The binder, an antibody Fv, covers a surface of loops, strands and helices on a DUF1902 domain-containing protein from Pseudonocardiaceae, where acidic side chains lie among aromatic and aliphatic ones. Every structure and effect on binding described here is computed rather than measured.

Target sequence: MNSTIAIMLQFDWGTGPFWVSVDGEIPYDCCPDEINEVVPLSDELIDAVAEWDERMQRTYNDDVPQDSGIQDPEEEARWKDEGRELARRLKAEVGADVRVEYAPLGGAVEIIEG

Starting Fv: VH: QVQLQESGPGLVKPSETLSLTCTVSGGSVSSGGKNWGWIRQPPGKGLEWIGSIYYNGLAIYNPSLKSRVTISVDTSKNQFSLKMNSMTAADTAVYYCARMLKLYDYGSGNQISGYFPYWGQGTLVTVSS VL: QSALTQPPSVSGAPGQRVAISCTGSSADIGAGNLVHWYQQLPRTAPKLLIYGGSKRASGVPDRFSGSQSGTSASLVITGLQPEDEADYFCQSTESLSKRAVFGTGTKVTVL

The two are predicted to dock like this:
Amino acid sequence: MNSTIAIMLQFDWGTGPFWVSVDGEIPYDCCPDEINEVVPLSDELIDAVAEWDERMQRTYNDDVPQDSGIQDPEEEARWKDEGRELARRLKAEVGADVRVEYAPLGGAVEIIEG
Amino acid sequence: QVQLQESGPGLVKPSETLSLTCTVSGGSVSSGGKNWGWIRQPPGKGLEWIGSIYYNGLAIYNPSLKSRVTISVDTSKNQFSLKMNSMTAADTAVYYCARMLKLYDYGSGNQISGYFPYWGQGTLVTVSS
Amino acid sequence: QSALTQPPSVSGAPGQRVAISCTGSSADIGAGNLVHWYQQLPRTAPKLLIYGGSKRASGVPDRFSGSQSGTSASLVITGLQPEDEADYFCQSTESLSKRAVFGTGTKVTVL
Repeated sequence: MNSTIAIMLQFDWGTGPFWVSVDGEIPYDCCPDEINEVVPLSDELIDAVAEWDERMQRTYNDDVPQDSGIQDPEEEARWKDEGRELARRLKAEVGADVRVEYAPLGGAVEIIEG
Repeated sequence: QVQLQESGPGLVKPSETLSLTCTVSGGSVSSGGKNWGWIRQPPGKGLEWIGSIYYNGLAIYNPSLKSRVTISVDTSKNQFSLKMNSMTAADTAVYYCARMLKLYDYGSGNQISGYFPYWGQGTLVTVSS
Repeated sequence: QSALTQPPSVSGAPGQRVAISCTGSSADIGAGNLVHWYQQLPRTAPKLLIYGGSKRASGVPDRFSGSQSGTSASLVITGLQPEDEADYFCQSTESLSKRAVFGTGTKVTVL
């Protein structure tokens, strides 16, 4: 029997952005340069996810960590929507047999349908 | 298996800068999804986290130390480093480098937590005139 | 940065049960922050014992267990053995800052 793989795209500072679960076990984080060891993804998608992640990663405010993030609410909303679109592209590349989820920053987990 | 070894001076004069290096073997400092950390322990006292560095260069520091601490990575030497300015006698401690891994917990509102499964042996740094 | 609070020491006879508490703020434990535990034998580096609140690291006997609720976590050692005499530290991650925070440490003495 093949392993059951689930992948969640979720941002947080100092981690991620891919989260991999094998056979229903607790997810572990997986960076863009490791994800091809789990599932084959195009370089274009991996690079797009890495750029999306880095844009928010560099917003970490070391002096006042609670102020971290994209400050313009419209820009933040666009960044979250871009993450959702990246999760849809991820689902299209991995196909029906891999469950894909997206967790927008501050929001509930969304199942991404193929 | 990832192995970690601290190196640097055992003696530092007051007001000078400490420079320590952690050499990583059995893996790469640039390995994604992994952080590297520095922790210290004054003689007879507890553990104090100094800071961690993430694969993309983001460093997060203990706020009581951040004004005088820099953590950096040298991928060409497979090393990460600690620089701490303005040393005083209170900074005398065993300094550890460690690998940090992350966990995700669905049940706690998607909380992410870091922990340290692998540690170097530690190096004693004494601050004395 | 504040530390997680642990009792300075606990003791027990061989075969007995000891428990070590670890208490933090809502930002350090109370938001569901997972707590990890380390054992430090004399003159050695700390060793991961429990991670993710309750999971034992590889090679850790099942007489070690971890749990957490609210702003507190607990490490329990049953069937206390002489080799369990060590310092024990809890550790969590602050919710917003993502900073690691260690507990004050507990010395376990086997009588």

Binder residues are marked VH or VL, and unmarked residues belong to the target. Numbering is sequential along each chain and follows no antibody scheme.

The first design combines VH G33S, VH L103I and VL K55Y. The glycine, in CDR-H1, grazes D29, C31 and E34; the CDR-H3 leucine has no lasting contact; the CDR-L2 lysine rests against I26. Together the replacements improve predicted binding, and this becomes the running best. The serine hydrogen-bonds to E34 through backbone and side chain, while isoleucine and tyrosine both meet I26. Either patch could explain the gain.

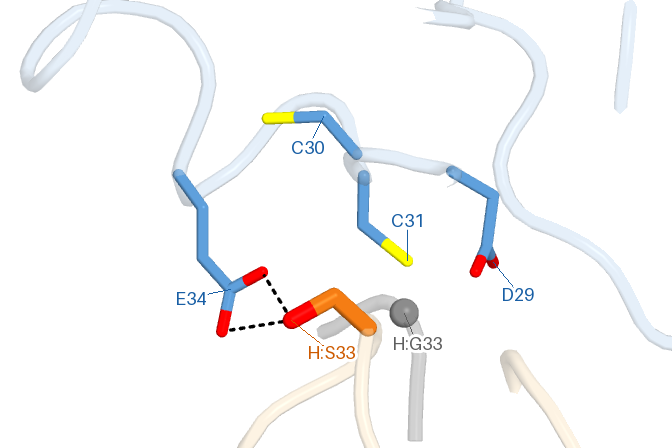
VH G33S beside D29, C30, C31 and E34, with the old side chain gray, the new one orange and target residues blue. Only one of the repeated predictions is pictured each time, with dashes for its possible hydrogen bonds; some don't hold up in repeat predictions, and the text doesn't count them.

In CDR-L3, VL L96S and VL K98G replace a leucine that brushes Y60, P65 and Q66 and a lysine salt-bridged to D12. The outcome is a large predicted loss of binding, and both are dropped. Serine touches Q66, but glycine makes no stable contact. Losing the lysine's bridge is a likely cause, even though VH K102 now pairs with D12.

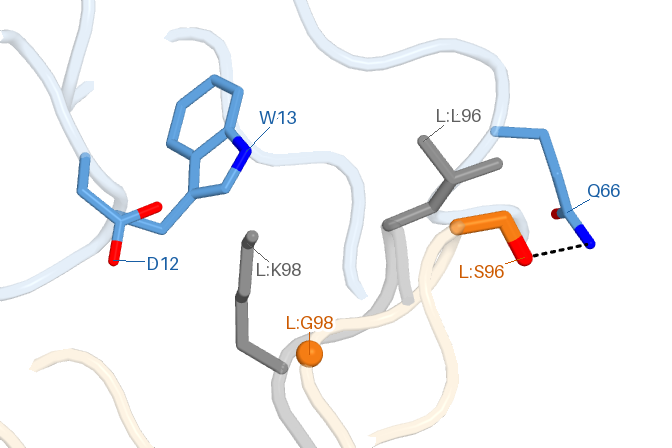
VL L96S and VL K98G with D12, W13 and Q66.

The next design pairs VH G32F, at a CDR-H1 glycine skimming C31, D33 and E34, with VH K102R, at a CDR-H3 lysine that touches G14 and T15 and salt-bridges D29. The computed effect is unfavorable for binding, so neither is kept. Phenylalanine finds no steady partner, and arginine keeps the same neighbors without the bridge. Either may be responsible.

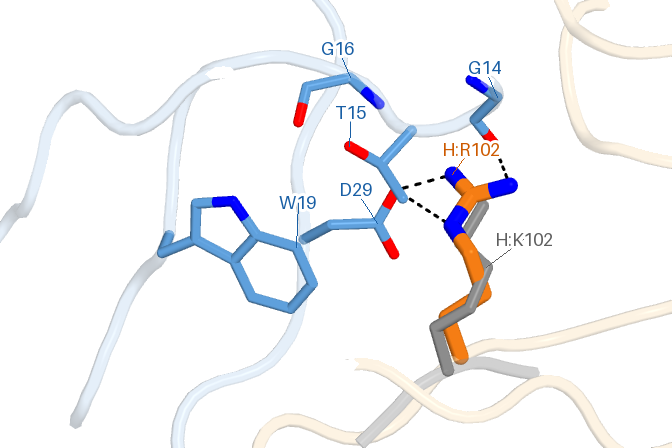
VH K102R among G14, T15, W19 and D29.

VH S31H, VH I112Y and VL R99K change a CDR-H1 serine hydrogen-bonded to E34, a CDR-H3 isoleucine lying on D12, T15 and W19, and a CDR-L3 arginine bonded to the D62 backbone. In this model, they leave the binder no better or worse at binding, and the running best stands. Histidine moves to Y28, tyrosine adds hydrogen bonds to D12 and W13, and lysine salt-bridges D62. These additions may merely offset lost bonds, including the one to E34.

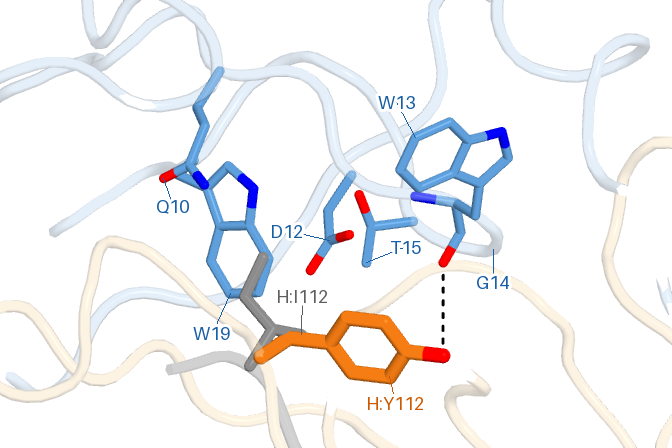
VH I112Y near D12, W13, T15 and W19.

Another design joins VH K102R to VL K98Y and VL R99F. The old residues supply, respectively, the bridge to D29, the bridge to D12 and a bond to the D62 backbone. With these in place, predicted binding is far weaker than for the running best, and they are discarded. The complex cannot be modelled reliably, so contacts offer no explanation, though removing positive charge beside acidic loops is plausibly costly.

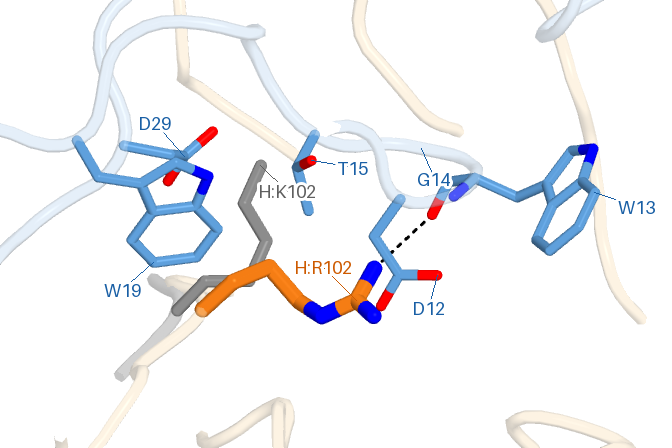
VH K102R with D12, G14, T15 and D29.

VH A59I alters a CDR-H2 residue with no regular target contact, and VH Y106R a CDR-H3 tyrosine that lies against M8 and P27 and hydrogen-bonds to E101. The pair improves modelled binding and is carried forward. Arginine gives up the packing for a salt bridge to E101, on a strand, while isoleucine stays clear of the target. Charge pairing seems the likelier reason, although VH Y55 also gains contact with G14, and VL Y51 with I26.

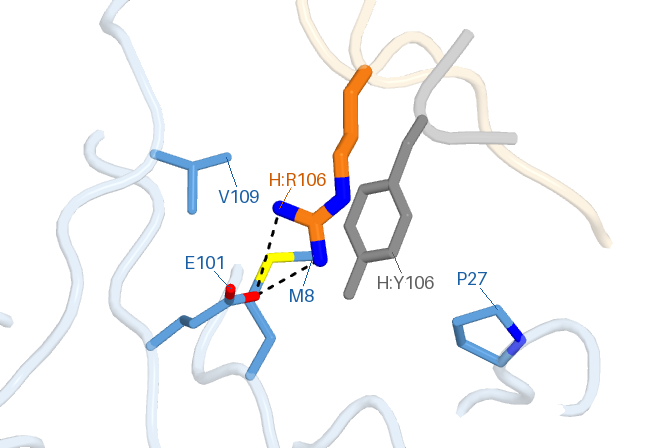
VH Y106R with M8, P27, E101 and V109.

Within CDR-H2 come VH Y55D and VH I60M. The tyrosine spreads over G14, T15, G16, C31, P32 and Q57 and hydrogen-bonds to D53; the isoleucine touches Y60. The result is a large loss of computed binding, and neither is retained. Methionine reaches W13 as well as Y60, but aspartate surrenders the ring's packing and puts negative charge near D29, which probably dominates.

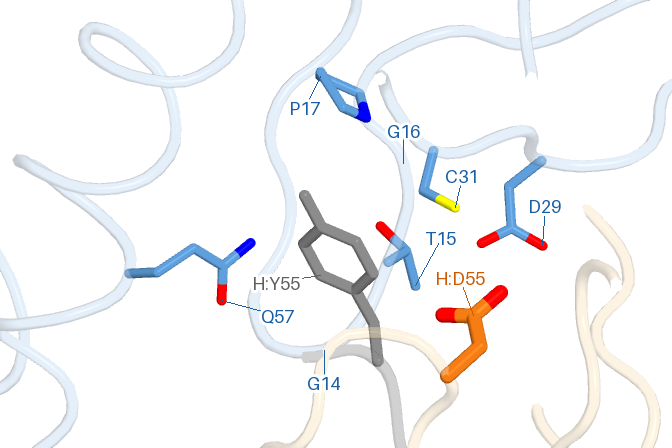
VH Y55D near G14, T15, D29, C31 and Q57.

VH R106L, VL S97M and VL K98M replace the arginine paired with E101, a serine contacting Y60 and P65, and the lysine paired with D12. The predicted effect on binding is unfavorable, leaving the running best unchanged. Leucine has no lasting contact, VL M97 preserves the serine's interactions, and VL M98 settles against W13, G14 and Y60. The added packing apparently cannot repay the lost salt bridges.

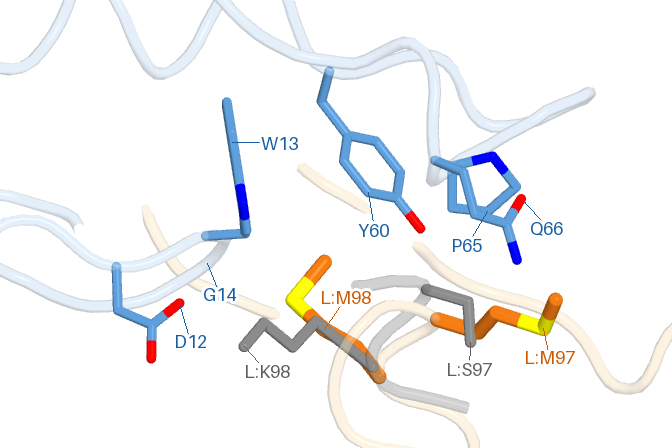
VL K98M and VL S97M with D12, W13, Y60 and P65.

VH S31R and VH Y104N act on the serine bonded to E34 and a CDR-H3 tyrosine covering M8, W19 and P27. In the model, the design appears to bind no better or worse, and it is set aside. Arginine bridges to E34 and E37, while asparagine bonds to Q10 and keeps W19 but leaves M8 and P27. Better charge pairing may cancel against poorer hydrophobic cover.

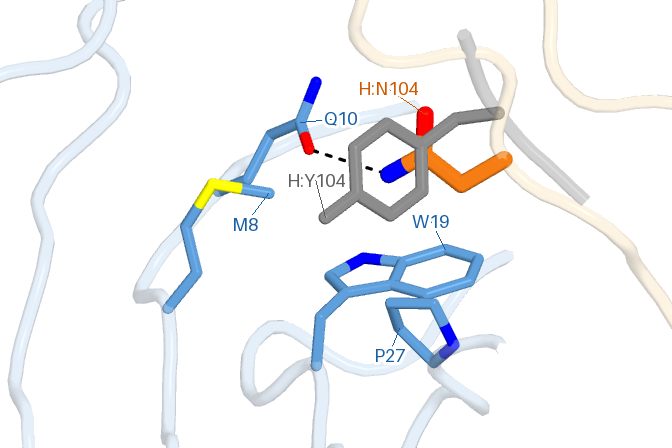
VH Y104N with M8, Q10, W19 and P27.

VH S33T and VH L58N exchange a serine hydrogen-bonded to E34 and the C31 backbone, and a CDR-H2 leucine resting on Y60. With both in place, binding is predicted to be weaker than for the running best, which stays. Threonine sits against D29, C30 and C31 without the serine's bonds, and asparagine leaves Y60 to bond with Q57. Each position seems to lose the chemistry that suited its neighbors.

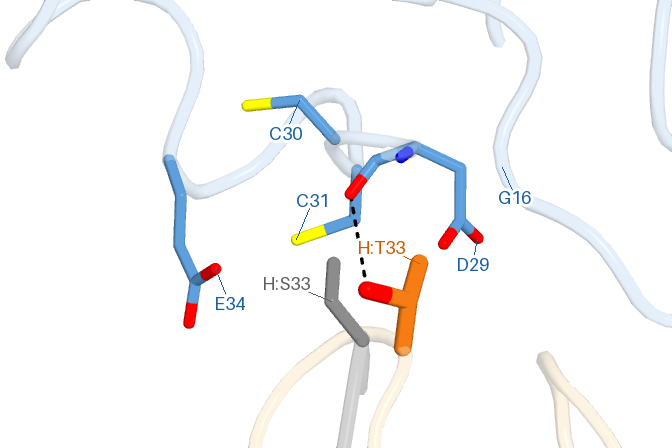
VH S33T beside D29, C30, C31 and E34.

VH N56H changes a CDR-H2 asparagine without a steady partner, and VH I112T the isoleucine on D12, T15 and W19. These replacements improve predicted binding and join the running best. Histidine meets the helix at E54, while threonine keeps the isoleucine's contacts and hydrogen-bonds to D12. A small branched side chain with a hydroxyl plausibly suits a spot between an acid and a tryptophan.

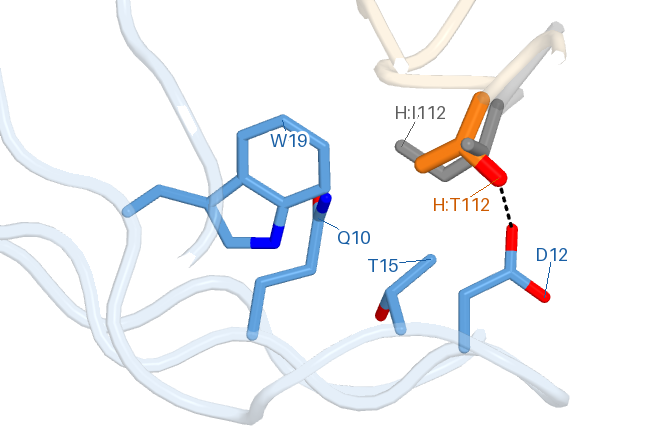
VH I112T with Q10, D12, T15 and W19.

VH H56S replaces the histidine against E54, alongside VH M100I in CDR-H3 and VL G53S in CDR-L2, where neither old residue holds a contact. The outcome is no real change in computed binding, and none is adopted. VH S56 only grazes Q57, the other two remain disengaged, and VH K102 loses its bridge to D29. This suggests that neither the histidine nor that bridge is essential.

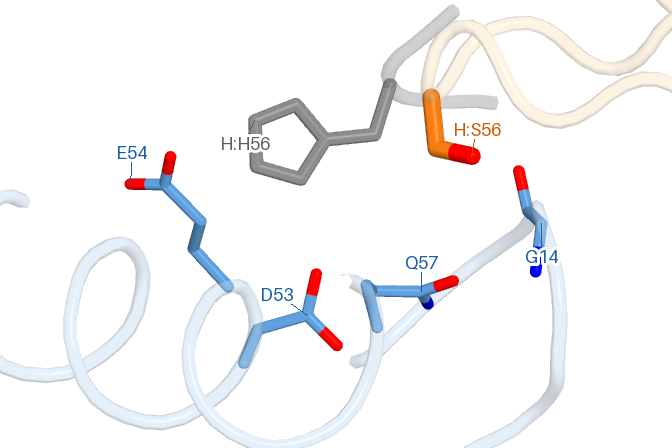
VH H56S near G14, D53, E54 and Q57.

VH I103Y, VH Y104L and VL K98W alter the isoleucine on I26, the tyrosine over M8, W19 and P27, and the lysine bridged to D12. The modelled effect is strongly unfavorable for binding, and the design is dropped. Both VH positions keep their partners, while tryptophan lies on D12 and T15 and bonds to the W13 backbone. The missing charge is the leading suspect, though poorer CDR-H3 fit is also possible.

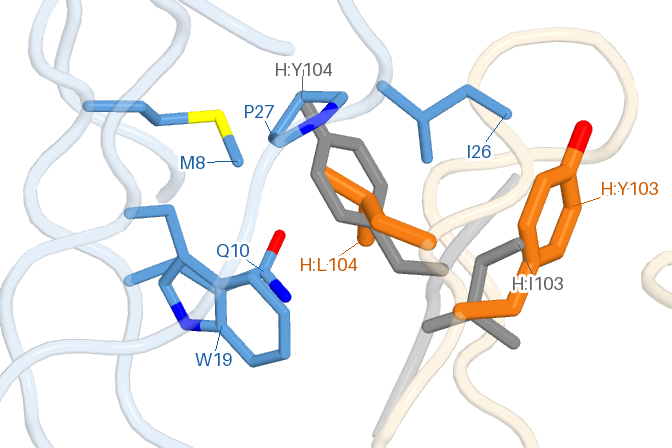
VH Y104L and VH I103Y with M8, W19, I26 and P27.

VH G32T and VH T112I replace a glycine whose backbone now bonds to E34 and the threonine bonded to D12. With these in place, predicted binding is far weaker than for the running best, so neither is kept. VH T32 touches C31 and the restored isoleucine packs as it once did, but both hydrogen bonds vanish, as does one from VH N110 to Q10. Those losses probably share the blame.

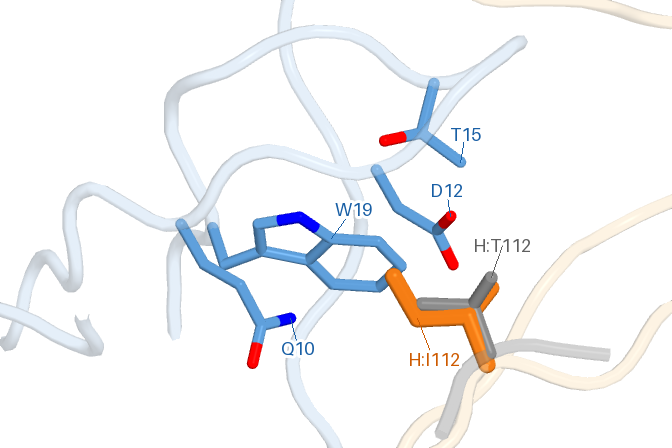
VH T112I with Q10, D12, T15 and W19.

The best design overall carries VH G33S, VH N56H, VH A59I, VH L103I, VH Y106R, VH I112T and VL K55Y. Its interface is modelled with confidence, and it is predicted to bind far better than the start.

Final Fv: VH: QVQLQESGPGLVKPSETLSLTCTVSGGSVSSGSKNWGWIRQPPGKGLEWIGSIYYHGLIIYNPSLKSRVTISVDTSKNQFSLKMNSMTAADTAVYYCARMLKIYDRGSGNQTSGYFPYWGQGTLVTVSS VL: QSALTQPPSVSGAPGQRVAISCTGSSADIGAGNLVHWYQQLPRTAPKLLIYGGSYRASGVPDRFSGSQSGTSASLVITGLQPEDEADYFCQSTESLSKRAVFGTGTKVTVL

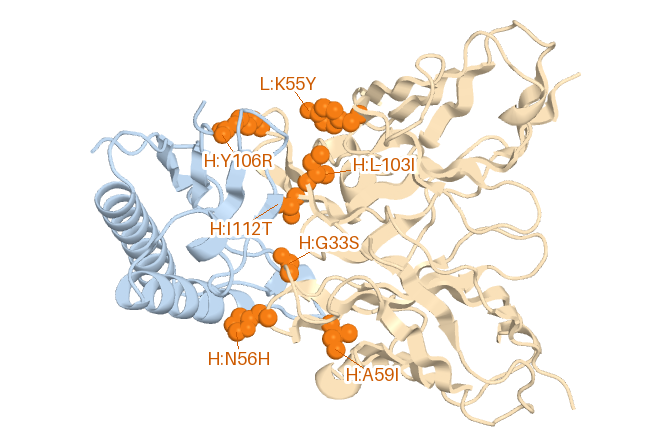
The final complex, with the target pale blue, the binder pale orange and side chains that differ from the start as orange spheres.

The predictions favor a binder that answers this target's acids with positive charge or hydrogen bonds, although no replacement is tested alone, so each position's role is inferred. The strongest case is lysine at VL 98 facing D12, since every design replacing it fares worse. The favored arrangement also has arginine at VH 106 for E101, a basic residue at VL 99 for D62, and small hydroxyl side chains: serine at VH 33 near E34 and threonine at VH 112 on D12. Framework VH K66 bridges D62 and D63 but is never varied.

Between the charges, the predictions favor hydrophobic cover, with VH Y55 across T15, C31 and P32, VH L58 and VH I60 on Y60, VH Y104 on W19, and VH I103 and VL Y55 on I26. VH 31 and VH 56 appear tolerant of change. The models argue against an acid at VH 55, a larger residue in place of VH G32, and trading the salt bridges to D12 and E101 for hydrophobic bulk.